Mutating an antibody against a bacterial YozE SAM-like protein

The surface this antibody covers on its target, a bacterial YozE SAM-like domain-containing protein, is mostly helical, with a short stretch of loop. Arginines and lysines lie there among acidic residues and a few hydrophobic ones.

Target sequence: MNFYEWMIGKYYGKDTPRGDLAGDMKHEEEGFPKDGDRQRILDYLDGMFACDECIALFKRCWRDYEKAVPDEGK

Starting antibody Fv: VH: EVQLVESGGGLVQPGGSLRLSCAASGFSLSYYDTHWVRQAPGKGLEWVAYINSDGDDTSYADSVKGRFTISADTSKNTAYLQMNSLRAEDTAVYYCARENDLSIEEPTIEYWGQGTLVTVSS VL: DIQMTQSPSSLSASVGDRVTITCRASQSVSSDVAWYQQKPGKAPKLLIYSASKLQSGVPSRFSGSRSGTDFTLTISSLQPEDFATYYCQQDRSTPLTFGQGTKVEIK

Computed backbone of the complex, before any changes:
Amino acid sequence: MNFYEWMIGKYYGKDTPRGDLAGDMKHEEEGFPKDGDRQRILDYLDGMFACDECIALFKRCWRDYEKAVPDEGK
Amino acid sequence: EVQLVESGGGLVQPGGSLRLSCAASGFSLSYYDTHWVRQAPGKGLEWVAYINSDGDDTSYADSVKGRFTISADTSKNTAYLQMNSLRAEDTAVYYCARENDLSIEEPTIEYWGQGTLVTVSS
Amino acid sequence: DIQMTQSPSSLSASVGDRVTITCRASQSVSSDVAWYQQKPGKAPKLLIYSASKLQSGVPSRFSGSRSGTDFTLTISSLQPEDFATYYCQQDRSTPLTFGQGTKVEIK
Repeated sequence: MNFYEWMIGKYYGKDTPRGDLAGDMKHEEEGFPKDGDRQRILDYLDGMFACDECIALFKRCWRDYEKAVPDEGK
Repeated sequence: EVQLVESGGGLVQPGGSLRLSCAASGFSLSYYDTHWVRQAPGKGLEWVAYINSDGDDTSYADSVKGRFTISADTSKNTAYLQMNSLRAEDTAVYYCARENDLSIEEPTIEYWGQGTLVTVSS
Repeated sequence: DIQMTQSPSSLSASVGDRVTITCRASQSVSSDVAWYQQKPGKAPKLLIYSASKLQSGVPSRFSGSRSGTDFTLTISSLQPEDFATYYCQQDRSTPLTFGQGTKVEIK
């Protein structure tokens, strides 16, 4: 299970910042680097001018993902 | 400047209830995970509870499960610890704490409040 | 639950001494161990994270290391301001757990 699938399954549709991130990811589905590692996704978010708090939120979501799916967390 | 200010401590009888507040400033609770850690007088540190930034994942120490509830109100940038069925062994200074920036690979508690004292005594 | 067994419970040392405090985890925690300093009446202060990484603003005389499930905090040259209680903590899994603490007294 990659980060995209995990994030969508857990947070998509929630009215929270994590839900908003999942919603943005799903809205950008074709452009989002679904199979990307942590750095690839960070570069993508930087290229989209994500705010500092959005970047910090992604980093925490990624850490939660790695703890939940350690063999695929790259 | 990151700050956490606990309030709501005091003297309460066994079996009573108390609600602690943790007012956050300099950051948004919507982006960071929050912990409660307590310290009985003259004793060591004991982790009590955790809530993630989304409010959808909580964990509790076995000693408080079923009696304590952690929550957050992001509109007030404040976390709470509802303590029910209080016992003498719950007497402690209660610290609110925030995890470090995610640029640090390991989640680690970095920021602490000054604590609020809860005394459970007849 | 992961238990953190910290030793010694207390020690006395002179200024300039090398001080070593150890923690053993009851199971693997990878490098997910932090060390805290606490002075009387104050909140804990983070010294070391990820077993060996020095927190910003912490003097370089503090260091941490890992060997398997054994973790060590070292103060290379004890200073008067290092009088405090020290705690290890695992942050690999909930419930998060602290060692019992080591009180360092300066002669």

Every complex described here is modeled, so structures and binding outcomes are both predictions, not measurements. Antibody residues are marked VH or VL, unmarked residues belong to the target, and numbering is sequential along each chain. Each variant is built on, and compared with, the best design so far, called the baseline.

1. VH D33E in CDR-H1 and VH E99W in CDR-H3 change two acids: the first forms salt bridges with R18 and R63, the second with R60 and R63. Predicted binding is reduced, and the baseline stands. The variant cannot be placed reliably, but lost charge, added bulk or altered reach could each disturb the arginine pairing.

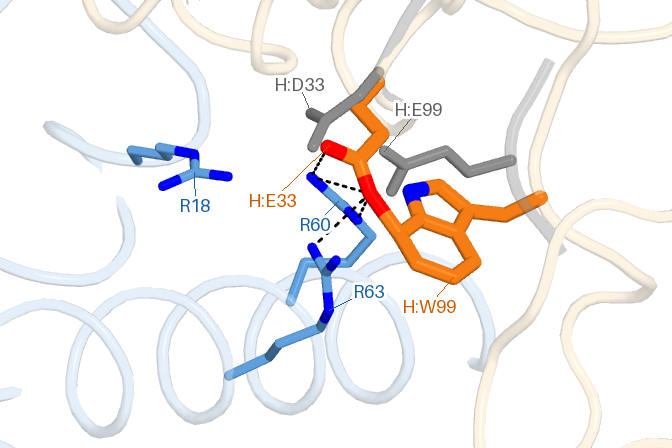
VH D33E and VH E99W with R18, R60 and R63, showing old side chains in gray, new ones in orange and target residues in blue. In every panel, a dashed line is a polar contact in that particular model; only those that persist from model to model count as bonds in the text.

2. VL R92Y replaces a CDR-L3 arginine that has no lasting contact with the target. Predicted binding is unchanged, and the mutation is not kept. The tyrosine finds no partner either, which probably explains the indifference.

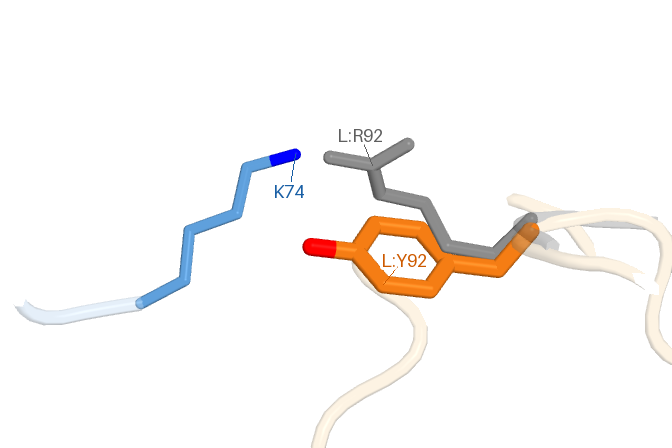
VL R92Y with K74, the old antibody overlaid on the new pose.

3. VH S53N in CDR-H2 comes with VH N100W in CDR-H3. The serine hydrogen-bonds to R18, and the asparagine has a backbone hydrogen bond with R60. The result is a predicted loss, so both are dropped. No dependable pose emerges, though either larger side chain might crowd the interface.

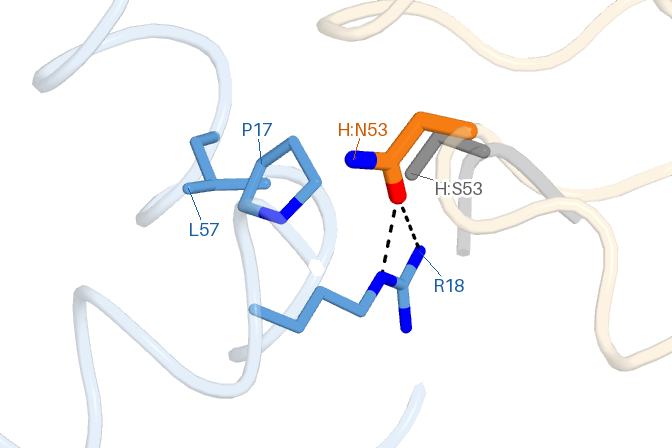
VH S53N with P17, R18 and L57.

4. VH S53G removes that same serine side chain beside R18, while VH S103T changes a CDR-H3 residue with no regular partner. The pair is predicted to be tolerated but is not retained. Neither new residue holds a contact, and VH E105 gains a salt bridge with R38, possibly offsetting the lost hydrogen bond.

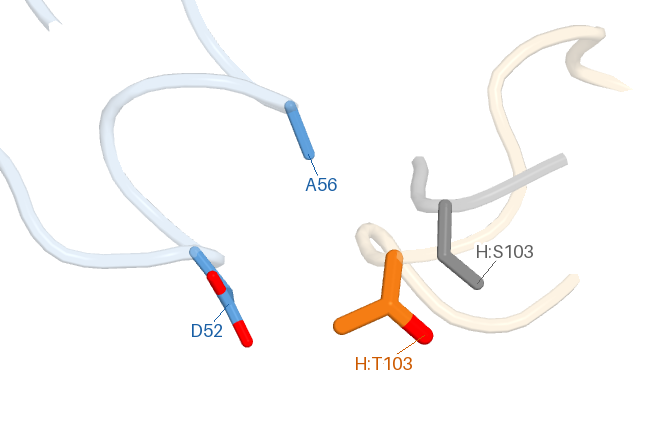
VH S103T with D52 and A56, the old antibody overlaid on the new pose.

5. VH L102G strips a CDR-H3 leucine that rests against A56 and R60. Predicted binding is unchanged, and the leucine stays. Glycine makes a backbone hydrogen bond to K59, which may compensate for the missing packing.

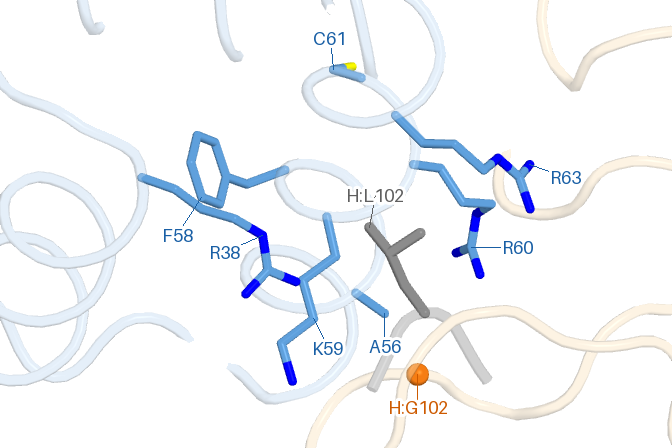
VH L102G with target residues including A56, K59 and R60.

6. VH D54I replaces a CDR-H2 aspartate that lies against Y11, T16 and R18 and hydrogen-bonds to T16; VH N100Q lengthens the residue bonded to R60. The combination is computed to be unfavorable and is discarded. Its geometry is uncertain, but isoleucine's side chain cannot hydrogen-bond to T16, one possible cost.

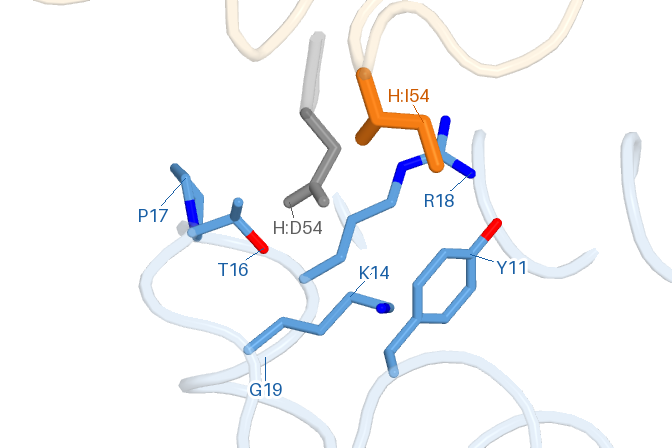
VH D54I with target residues including Y11, T16 and R18.

7. VH D54N turns the aspartate beside T16 into an amide, and VH E105T shortens a CDR-H3 glutamate that lacks a stable contact. Predicted binding is improved, making this the new baseline. VH N54 preserves the aspartate's contacts, while VH T105 settles against D52 and I55. VH P107 shifts from R63 to K59, and VL R92 approaches the like-charged R38. A neutral threonine plausibly suits acidic D52 and hydrophobic I55, although neither mutation is tested alone.

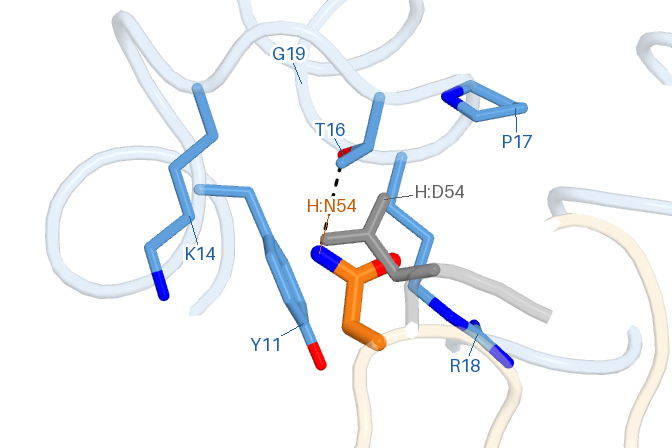
VH D54N with target residues including Y11, T16 and R18.

8. VH Y50I and VH D56I both lie in CDR-H2. The tyrosine packs and hydrogen-bonds with R63 and D64; the aspartate touches K10 and Y11, hydrogen-bonds to Y11 and pairs with K14. A large predicted loss follows, and neither is kept. The model cannot settle on a complex, perhaps because isoleucine can replace none of those polar bonds.

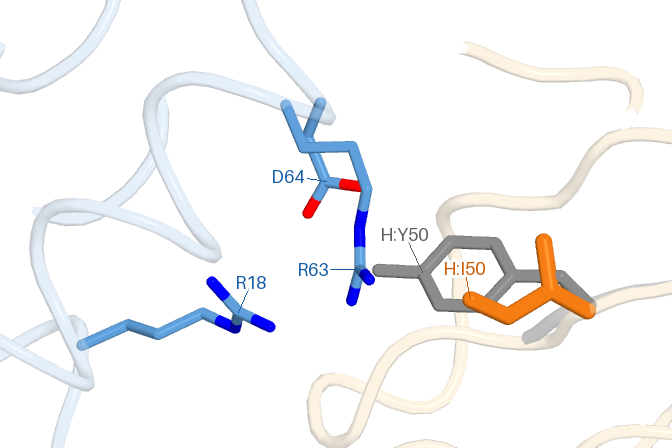
VH Y50I with R18, R63 and D64, the variant overlaid on the earlier pose.

9. VH D33R reverses the charge facing R18 and R63, and VH T105D replaces the threonine against D52 and I55. Together they are predicted to be damaging, so the baseline holds. The new contacts are unresolved, but both mutations would bring like charges together, suggesting repulsion.

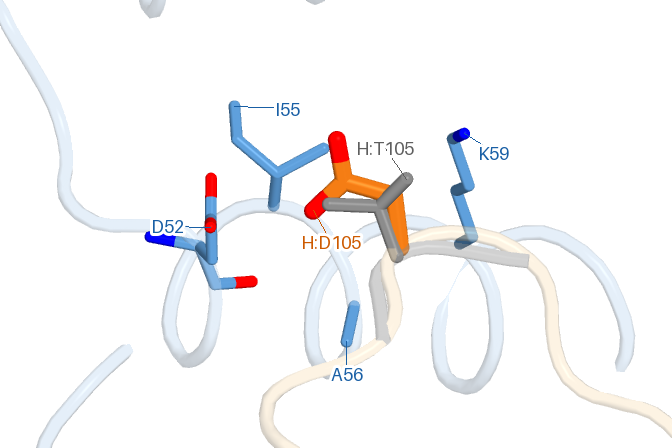
VH T105D with D52, I55, A56 and K59, the variant overlaid on the earlier pose.

10. VH N52E alters a CDR-H2 asparagine that hydrogen-bonds to Y11 and D64 and leans on R18. VH D56V replaces the aspartate contacting K10, Y11 and K14. Predicted binding is reduced, and both are set aside. Without a trustworthy pose, repulsion from D64 and lost bonds to Y11 remain only candidate explanations.

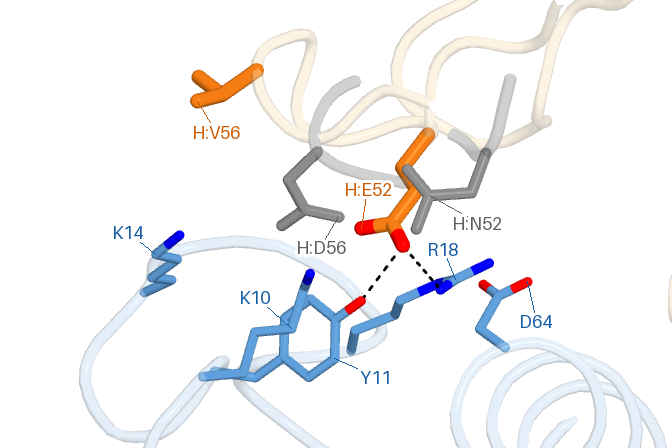
VH N52E and VH D56V with K10, Y11, K14, R18 and D64.

11. VL D32E adds one methylene to a CDR-L1 aspartate that has no consistent target contact. The predicted gain is large, and the mutation joins the baseline. The glutamate forms a salt bridge with R38, and VH L102 picks up packing against L57. The extra length likely brings the same charge within reach of the arginine.

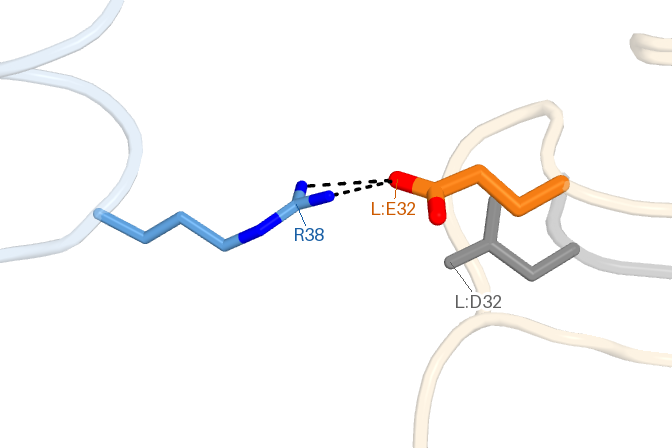
VL D32E with R38.

12. VH D33Y puts an aromatic ring in place of the acid bridging R18 and R63, while VH S59Q enlarges a CDR-H2 serine that just grazes K67. The variant is computed to be strongly unfavorable and is dropped. Its placement is unclear; loss of the salt bridges is a likely cause, though the glutamine may contribute.

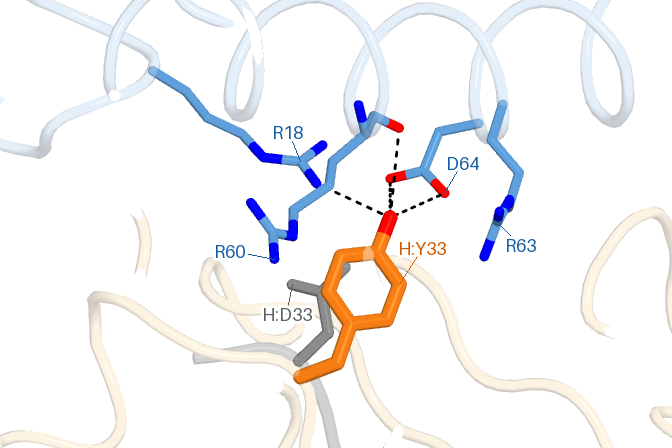
VH D33Y with R18, R60, R63 and D64.

13. VH N52S shortens the asparagine that links Y11 and D64 beside R18. Predicted binding is sharply reduced, so the asparagine stays. Serine only brushes R18 and D64, and its neighbors rearrange: VH N54 loses its T16 hydrogen bond and R18 packing, and VH D56 its Y11 hydrogen bond. New bonds from VH D57 to Y11 and R18 apparently cannot compensate. The asparagine seems to organize this loop against the target.

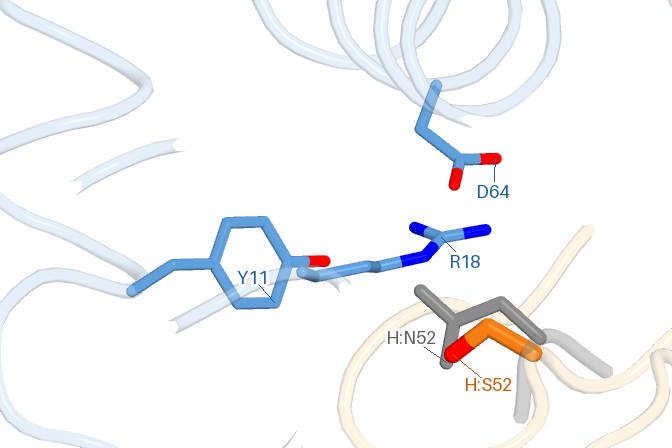
VH N52S with Y11, R18 and D64.

14. VH D57S neutralizes a CDR-H2 aspartate that pairs with K10 but also presses against acidic D64. VL L96F enlarges a CDR-L3 leucine with no persistent contact. The pair is predicted to be advantageous and is carried forward. The serine still touches D64, and the phenylalanine lies against R63. The K10 salt bridge disappears, as do the bridge from VH D56 to K14 and VL T94's contact with R63. Relieved repulsion, aromatic packing or both may outweigh those costs.

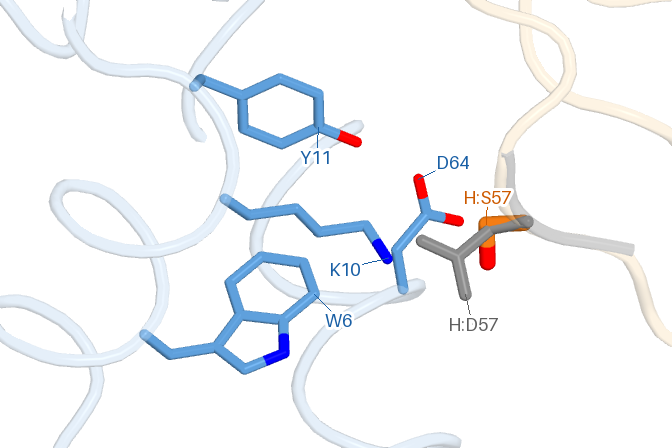
VH D57S with W6, K10, Y11 and D64.

15. VH E106T replaces a CDR-H3 glutamate paired with K59. VL R92Y replaces an arginine that now sits against like-charged R38 and bridges to E66. There is no clear predicted gain or loss, and the baseline remains. Threonine hydrogen-bonds to K59, tyrosine rests on R38, and VL E32 adds a salt bridge with K59, so the exchanges may roughly cancel.

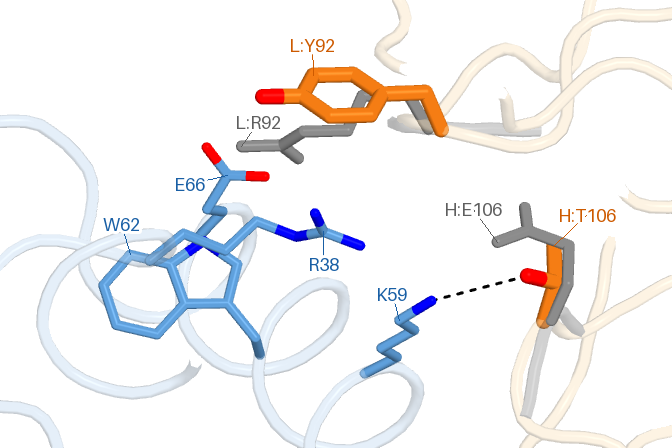
VL R92Y and VH E106T with R38, K59, W62 and E66.

16. VH E106T alone removes the acid paired with K59. It is predicted to be tolerated, without benefit, and is not adopted. The threonine again hydrogen-bonds to K59, and VH P107 gains contact with R63. A neutral polar partner appears sufficient for this lysine.

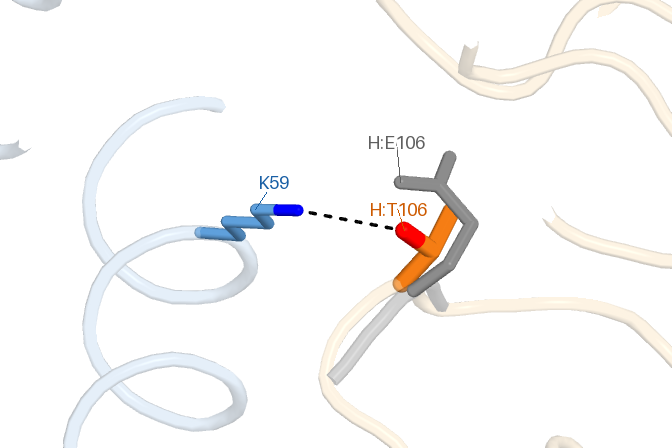
VH E106T with K59.

The best design is variant 14, carrying VH D54N, VH D57S, VH E105T, VL D32E and VL L96F. Its predicted binding is greatly improved over the start, and its interface is modeled with confidence.

Final sequence: VH: EVQLVESGGGLVQPGGSLRLSCAASGFSLSYYDTHWVRQAPGKGLEWVAYINSNGDSTSYADSVKGRFTISADTSKNTAYLQMNSLRAEDTAVYYCARENDLSITEPTIEYWGQGTLVTVSS VL: DIQMTQSPSSLSASVGDRVTITCRASQSVSSEVAWYQQKPGKAPKLLIYSASKLQSGVPSRFSGSRSGTDFTLTISSLQPEDFATYYCQQDRSTPFTFGQGTKVEIK

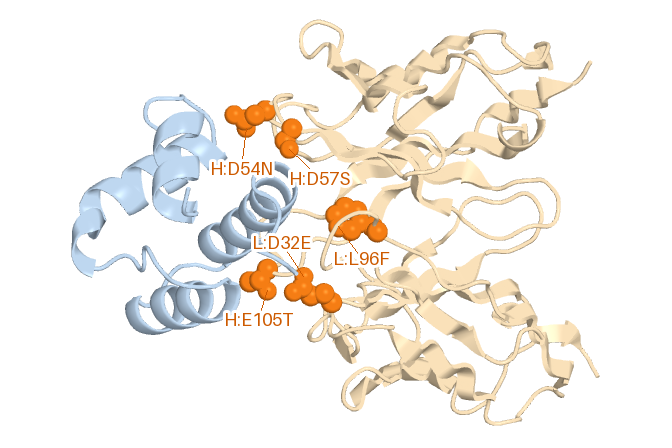
The final complex, with the target in pale blue, the antibody in pale orange and side chains that differ from the start as orange spheres.

For this target, the predictions favor acids that reach its arginines: VH D33 for R18 and R63, VH E99 for R60 and R63, and glutamate over aspartate at VL 32 for R38. They also favor a polar CDR-H2, with VH N52 linking Y11 and D64, supported by hydrogen bonds from VH Y50, VH N54 and VH D56. The evidence is cleanest for VL E32 and VH N52, where single mutations have large predicted effects.

Around that core, the models prefer small neutral residues beside the target's acids, VH T105 at D52 and VH S57 at D64, and an aromatic VL F96 against R63, although each arrives with another mutation. VH 53, VH 102, VH 106 and VL 92 allow some variation. The predictions argue against shortening VH N52 and, less directly, against replacing the arginine-paired VH acids, enlarging VH N100, swapping the hydrogen-bonding residues of CDR-H2 for aliphatic ones, or adding negative charge beside D52 or D64.